Side-chain edits in a minibinder designed against TsaE

The target is the tRNA threonylcarbamoyladenosine biosynthesis protein TsaE from the Microgenomates group, or possibly one domain of it: MNKTFITHSAKQTQQIGRNIAASTLPGHPIVLMGDLGSGKTTFVQGFGSYFGFKRMTSPTYTFIKSYKVTSQISENTSYWINHIDLYRATTISDIHSLGVSDLLHDPLSWTLIEWPELILSLLPEKSTVIKFTQPNKNTRKIVVSHNQTI

The starting design is a minibinder of 92 residues: MSIDDMSDEEFYEYVLEAIKEIKSSPSPKDLAERLIELVRELAGSESEAAKSSFGPIAAYADFKIDKVKPDDEEEKDDVESARQELQELKSQ

Backbone model:
Amino acid sequence: MNKTFITHSAKQTQQIGRNIAASTLPGHPIVLMGDLGSGKTTFVQGFGSYFGFKRMTSPTYTFIKSYKVTSQISENTSYWINHIDLYRATTISDIHSLGVSDLLHDPLSWTLIEWPELILSLLPEKSTVIKFTQPNKNTRKIVVSHNQTI
Amino acid sequence: MSIDDMSDEEFYEYVLEAIKEIKSSPSPKDLAERLIELVRELAGSESEAAKSSFGPIAAYADFKIDKVKPDDEEEKDDVESARQELQELKSQ
């Protein structure tokens, strides 16, 4: 069964992102489906805030930006947040040069992917899917499915 | 060529091209037909790559069909029929 959230502000959407970060295991991609302005990047900002990151922006021109998690689950293991934005990617070569396949299976990372169309066939079965729609001007609808919780 | 006959690389390219065609669909009916055709092929495949990606691709199809705005009653019926088939395929 999917979990559905209705939000009425960017702050509420950020809170959903923060809550998902607190309850989601690393190692499984999180794909974000939605149009421009539907709340995807706002969600990512909330997600990163759980780990102390204040200024996450979509890497639309560089495709990937990675953030080292300093709140360690294990003393000898570093965890990462990978924020991927494929909006401007047009070819399989873009995907291969980025090493995306390795990131999709990295057990030490939360990998969040905006605009996942080019990589749908590469996604593992345990991928979390989050759909963002805008039912009206001041409202966002966020549907989370296949989330791998603690 | 059946998905089951494809190498992993052939499968990835096949899906990529299908997605490009879906994004360029000239009408709600054509978009719905292409989405369902893709999901149906994946649902019937024994390929490990197809099985692994089925959930994410079906979720994409669901997302795209929900955004379709049919122009007339015939297209509305076509899109609703496709949406119903999608739900059946997802429940297999």
């Amino acid at each position: 069964m999917n979990k559905t959230f209705i939000t009425h502000s960017a702050k509420q959407t950020q809170q959903i992102g923060r809550n998902i970060a607190a309850s989601t295991l690393p190692g499984h991609p999180i794909v974000l489906m939605g149009d421009l302005g539907s709340g995807k990047t706002t969600f990512v900002q909330g997600f990163g805030s759980y780990f102390g990151f204040k200024r996450m922006t979509s890497p639309t021109y560089t495709f990937i930006k990675s953030y080292k998690v300093t709140s360690q689950i294990s003393e000898n293991t570093s965890y990462w947040i990978n924020h991927i934005d494929l909006y401007r990617a047009t070819t399989i070569s873009d995907i291969h040069s980025l090493g995306v396949s390795d990131l999709l299976h990295d057990p030490l990372s939360w990998t969040l992917i905006e605009w996942p169309e080019l990589i749908l066939s590469l996604l593992p079965e345990k991928s979390t899917v989050i759909k963002f729609t805008q039912p009206n001007k001041n409202t966002r609808k966020i549907v989370v499915s296949h989330n791998q919780t603690i | 060529m059946s998905i089951d006959d494809m190498s992993d690389e052939e499968f990835y390219e096949y899906v990529l091209e299908a997605i490009k065609e879906i994004k360029s669909s000239p009408s709600p009916k054509d978009l719905a037909e292409r989405l369902i055709e893709l999901v149906r092929e994946l649902a019937g495949s024994e390929s490990e790559a197809a099985k692994s990606s089925f959930g994410p691709i079906a979720a994409y199809a669901d997302f795209k069909i929900d955004k379709v705005k049919p122009d007339d009653e015939e297209e509305k019926d076509d899109v609703e029929s496709a949406r119903q088939e999608l739900q059946e395929l997802k429940s297999q």

The site on the target combines nonpolar side chains (Met33, Leu118, Leu120, Leu123, Val129) with Ser121 and the charged Asp35, Glu117, Glu125 and Lys131. The binder meets it with its first and third helices. All structures here are computer models, and effects on binding are predicted from them rather than measured. Each design is compared with its parent, the best design up to that point.

The first design carries S53M and Y60V and is far less likely to bind, by the model. In the parent, binder Ser53 lies against target Ser121, and binder Tyr60 spans target Met33, Glu117 and Leu120. The variant cannot be placed reliably. Valine may be too short to replace the ring, or methionine may crowd Ser121.

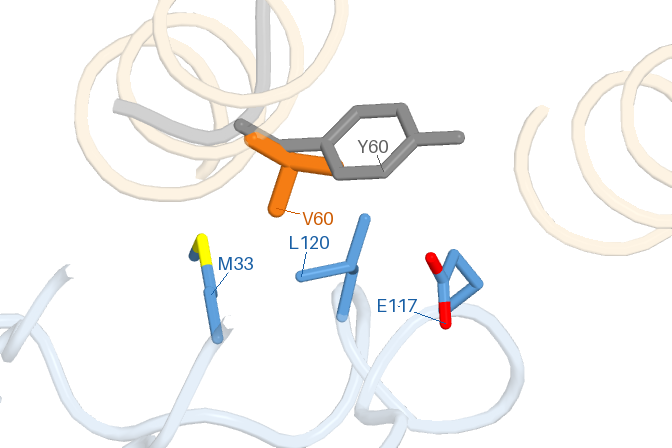
Y60V beside target Met33, Glu117 and Leu120, with the old side chain gray, the new one orange and target residues blue. Each close-up shows one of several predicted models, with close polar atoms joined by dashes; a bond that most other predictions lack is treated as absent in the text.

With S52R, S53V and F63Y, predicted binding is also much less likely, and no dependable pose emerges. The parent's Ser52 hydrogen-bonds to the backbone of target Leu123 and Glu125, while its Phe63 rests on target Met33, Gly34 and Lys131. A long arginine or a branched valine may fit poorly where serine sits close to the target.

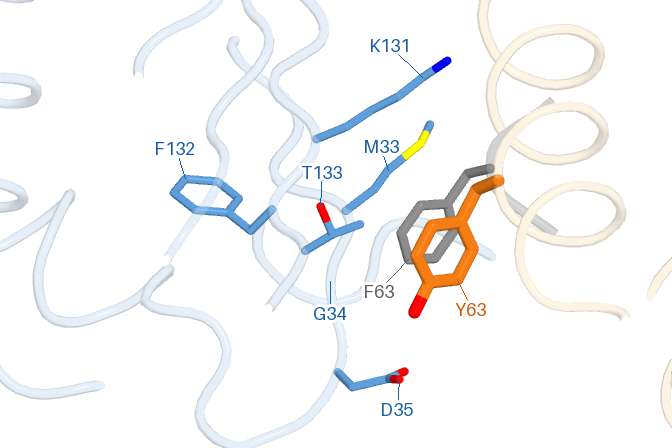
F63Y near target Met33, Gly34 and Lys131, with the variant laid onto the parent's pose.

The pair F11V and V15I makes binding far less likely in the model. Both original side chains touch target Ser121 from the first helix, and the variant's position is uncertain. Although both remain hydrophobic, shrinking one and enlarging the other may spoil their shared surface.

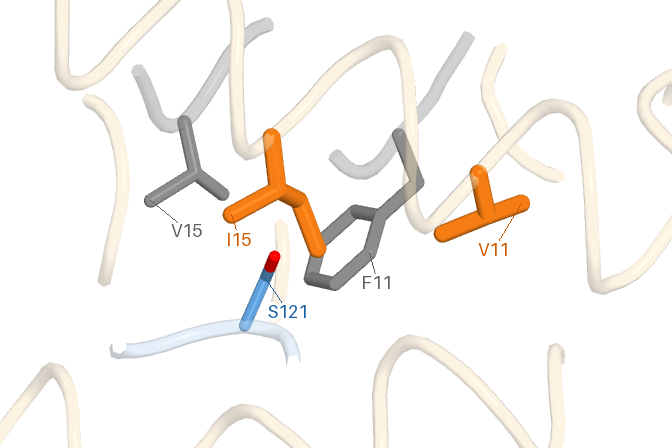
F11V and V15I beside target Ser121.

At the same positions, F11K and V15Y give a design the model rates much less likely to bind. A flexible, charged chain replaces one ring and a new ring replaces the compact valine. This probably disturbs the fit around target Ser121, but there is no reliable complex to inspect.

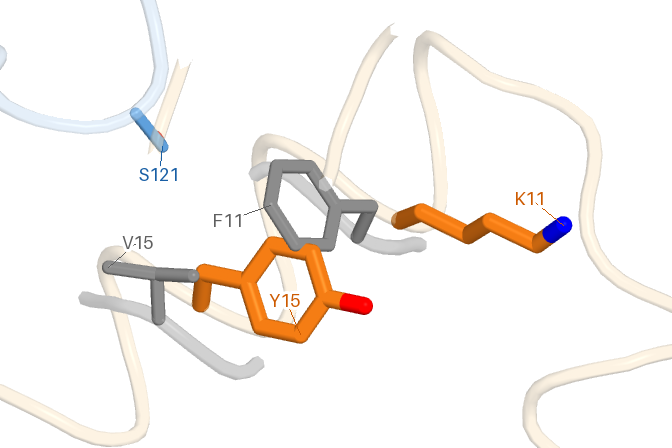
F11K and V15Y near target Ser121, with the variant laid onto the parent's pose.

Combining Y12Q, D62N and F63L sharply lowers the predicted chance of binding and leaves the pose unresolved. The edits remove the binder's rings against target Ser121 and Leu122 (Tyr12) and against Met33 (Phe63). Neutral asparagine also cannot keep Asp62's salt bridge to target Lys131. Any of these could contribute.

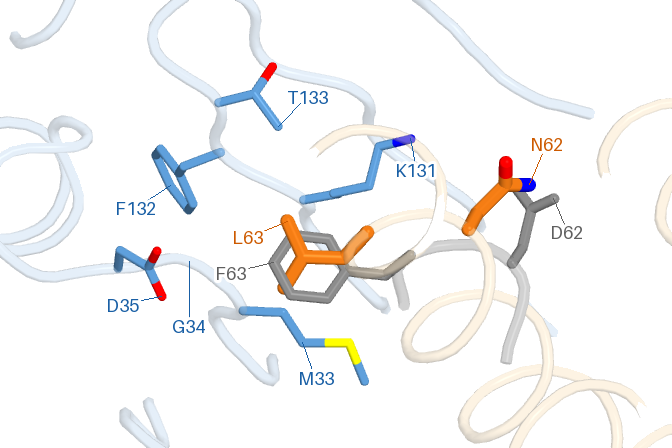
D62N and F63L near target Met33, Gly34 and Lys131.

A design with P56V, F63W and D71K is far more likely to bind, by the model, and becomes the parent. Binder Trp63 keeps the phenylalanine's contacts with target Met33, Gly34 and Lys131 and extends to Asp35, so its broader ring plausibly covers the patch better. Val56 lies against target Leu123 as proline did, and restores a backbone NH that may steady the helix. Lys71, in a binder loop, makes no lasting target contact. The gain belongs to the three edits together.

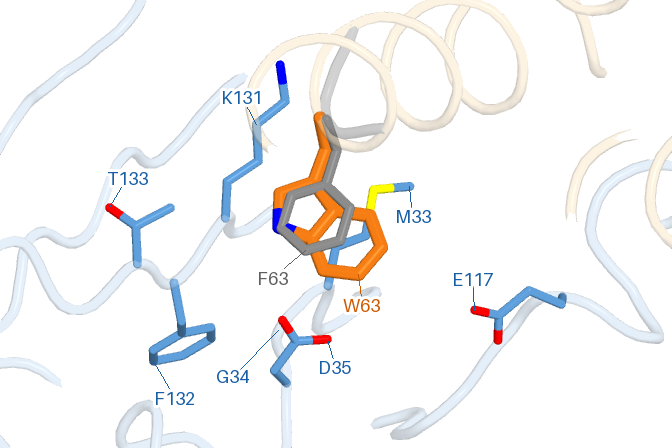
F63W among target Met33, Gly34, Asp35 and Lys131.

From this parent, V56A and D62S make predicted binding much less likely. Binder Ala56 still touches target Leu123, but offers less nonpolar surface. Ser62 forms a hydrogen bond to target Lys131 in place of the salt bridge. Poorer packing and the lost charge pair are reasonable explanations, and an added hydrogen bond from binder Ser52 to the Leu123 backbone does not compensate.

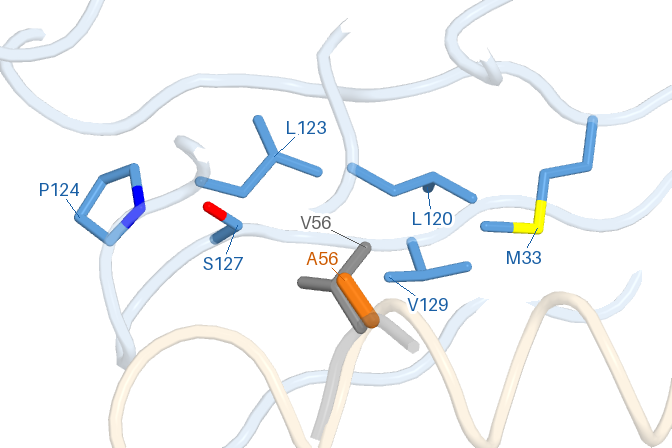
V56A beside target Leu123 and its neighbours.

The model finds a design with A49V, I57G and A59L far less likely to bind and settles on no clear pose. In the parent, Ala49 grazes target Ser121, Ile57 meets Leu120 and Ala59 meets Val129. Glycine removes a hydrophobic contact and tends to loosen helices, while the enlarged side chains may lack room.

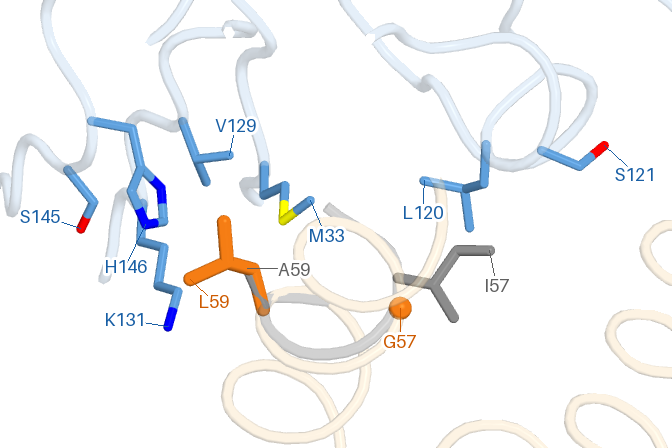
I57G and A59L near target Leu120 and Val129, with the variant laid onto the parent's pose.

E13Q with S53M likewise brings a large fall in the modelled likelihood of binding, with no trustworthy pose. Binder Glu13 only brushes target Ile92, whereas Ser53 sits directly against Ser121. This second setback with Met53 suggests limited space there, although neither design tests it alone.

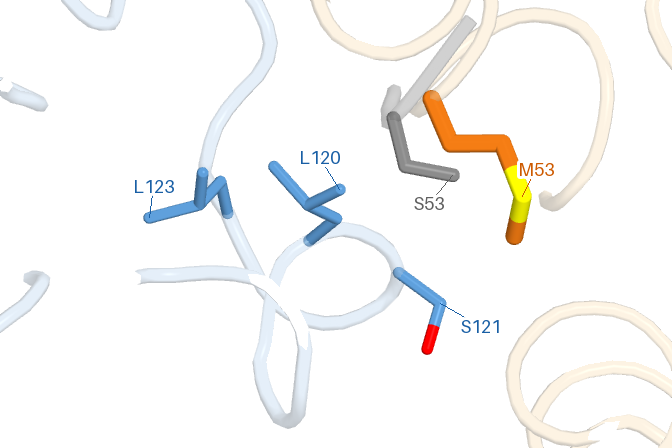
S53M near target Leu120, Ser121 and Leu123.

With F11L, A59V and W63Y, the binder is much less likely to bind, by the model, and cannot be positioned with confidence. These conservative edits shrink the side chains facing target Ser121 and the Met33 patch, and add branching against Val129. Shape may matter here as well as chemical class.

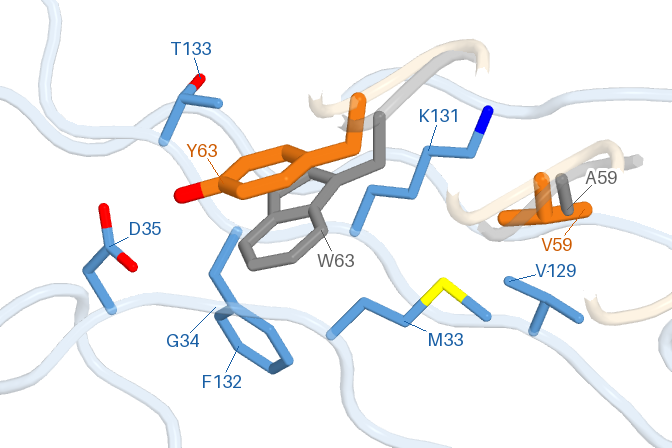
A59V and W63Y near target Met33, Val129 and Lys131, with the variant laid onto the parent's pose.

The edits L16E and I57A cut the predicted chance of binding steeply. Binder Glu16 keeps the leucine's contacts with target Ile92 and Leu118, reaches Thr91 and hydrogen-bonds to the Ile92 backbone, but Ala57 loses hold of Leu120. Elsewhere, binder Lys23 pairs with target Glu117 and Ala59 touches Met33. These additions apparently cannot offset the lost packing and the cost of placing a charge among nonpolar residues.

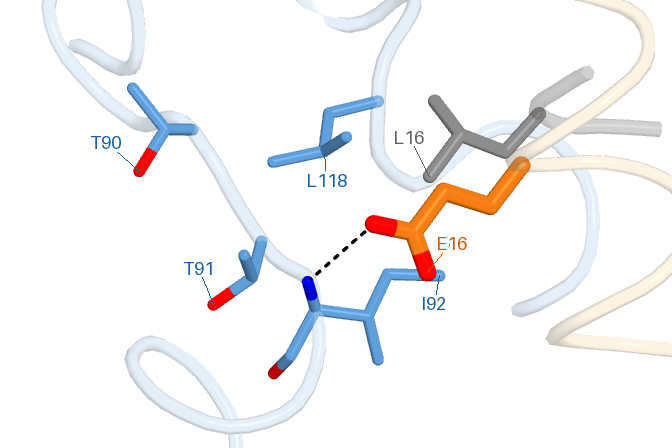
L16E near target Thr91, Ile92 and Leu118.

Adding G55S and P70I yields a design that is more likely to bind, by the model, and both edits are kept. Binder Ser55 lightly touches target Glu125 and His146, where glycine had no steady contact, and loop position 70 has none before or after. Such sparse contacts explain little, though replacing glycine may stabilize the third helix.

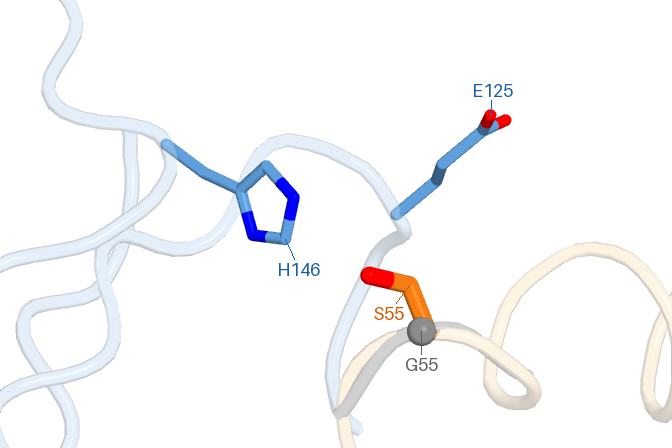
G55S near target Glu125 and His146.

Against the new parent, E13R, I19Y and A59K leave binding far less likely in the model. Binder Arg13 grazes target Ile92 as glutamate did, and Tyr19 keeps the Glu117 contact but loses Leu120. Lys59 stays on target Val129, reaches Ser145 and makes a backbone hydrogen bond to Lys131, while binder Tyr60 gains a bond to Glu117. A long, positive side chain near target Lys131 may cost more than these bonds return.

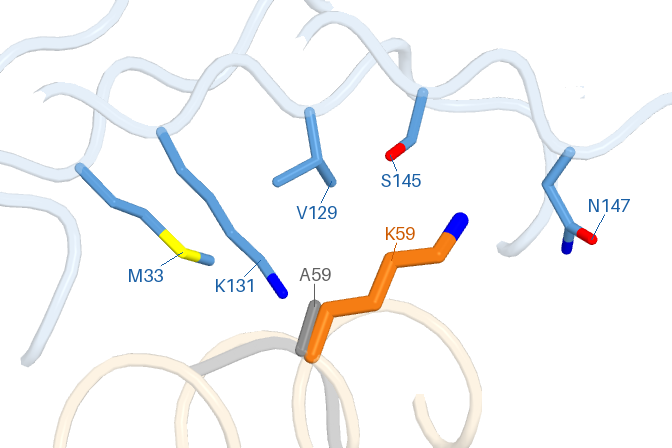
A59K near target Val129, Lys131 and Ser145.

F11T with W63D is predicted to be much less likely to bind, and its pose is uncertain. The parent's Trp63 covers target Met33, Gly34, Asp35 and Lys131 and hydrogen-bonds to the Phe132 backbone. Aspartate offers little of that surface and may repel Asp35, while Thr11 lacks the ring that rested on target Ser121.

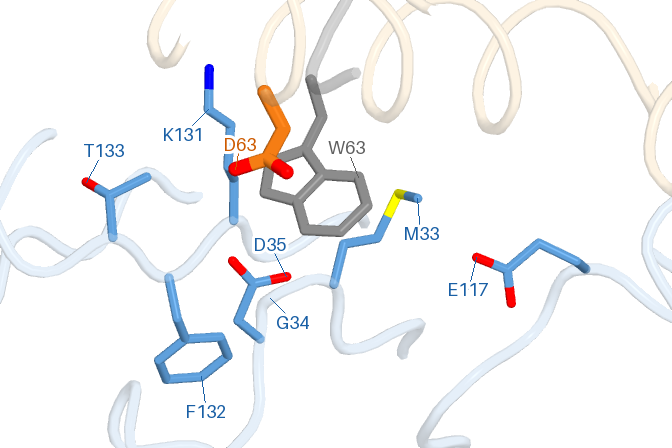
W63D among target Met33, Asp35, Lys131 and Phe132.

With Y12A and D62E, the design is more likely to bind, by the model, and replaces the parent. Binder Ala12 only skims target Ile92 and Ser121, so the tyrosine's packing against Ser121 and Leu122 appears dispensable. Glu62 preserves the salt bridge to target Lys131. Binder Ala59 gains a backbone hydrogen bond to Lys131 and Tyr60 a hydrogen bond to Glu117, suggesting that the third helix seats better, though either edit could be responsible.

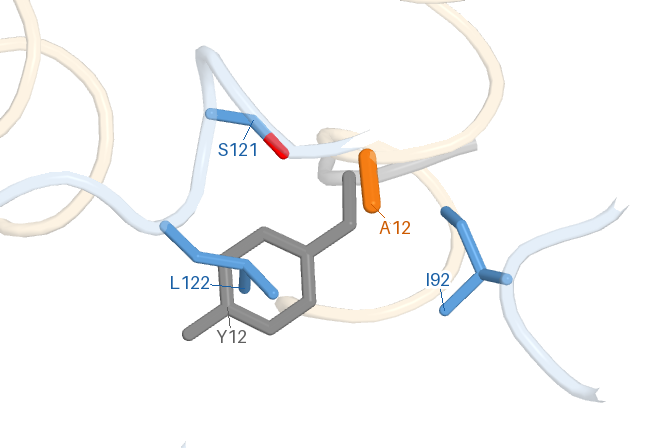
Y12A near target Ile92, Ser121 and Leu122.

The edits I19V and E46K leave the design about as likely to bind as its parent, by the model, and are not kept. Binder Val19 still touches target Glu117 but no longer Leu120, and Tyr60 loses its hydrogen bond to Glu117. Loop position 46 has no steady target contact either way. The lost contacts are either minor or offset by something the interface does not show.

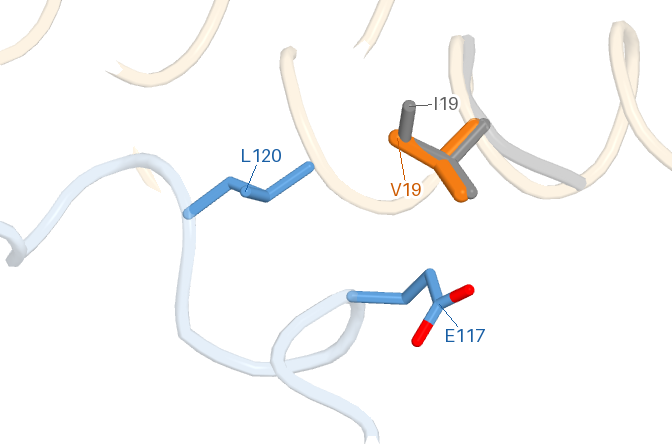
I19V beside target Glu117 and Leu120.

The best design overall carries Y12A, G55S, P56V, D62E, F63W, P70I and D71K. Its modelled interface is confident, and it is predicted to be far more likely to bind than the starting design: MSIDDMSDEEFAEYVLEAIKEIKSSPSPKDLAERLIELVRELAGSESEAAKSSFSVIAAYAEWKIDKVKIKDEEEKDDVESARQELQELKSQ

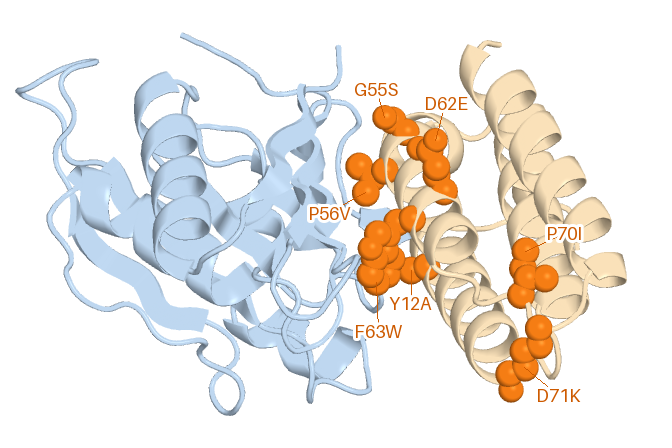
The whole final complex, with the target pale blue, the binder pale orange and side chains that differ from the start shown as orange spheres.

Because every design combines edits, preferences at single positions are inferences. On the binder's third helix, the predictions favor a broad Trp63 over target Met33, Gly34, Asp35 and Lys131, with hydrogen bonds to the Met33 and Phe132 backbone, and Tyr60 across Met33, Glu117 and Leu120. They favor branched hydrophobic residues at 56 and 57 against target Leu123 and Leu120, an acid at 62 for Lys131, and small residues at 52, 53 and 59. Binder Lys67 pairs with target Asp35 but is untested.

On the first helix, the predictions favor Phe11 and Val15 against target Ser121 and Leu16 against Leu118, while position 12 accepts alanine and 19 accepts isoleucine or valine. They argue against shrinking 11, 57, 60 or 63, adding bulk at 15, 53 or 59, neutralizing 62, and trading nonpolar packing for extra polar contacts.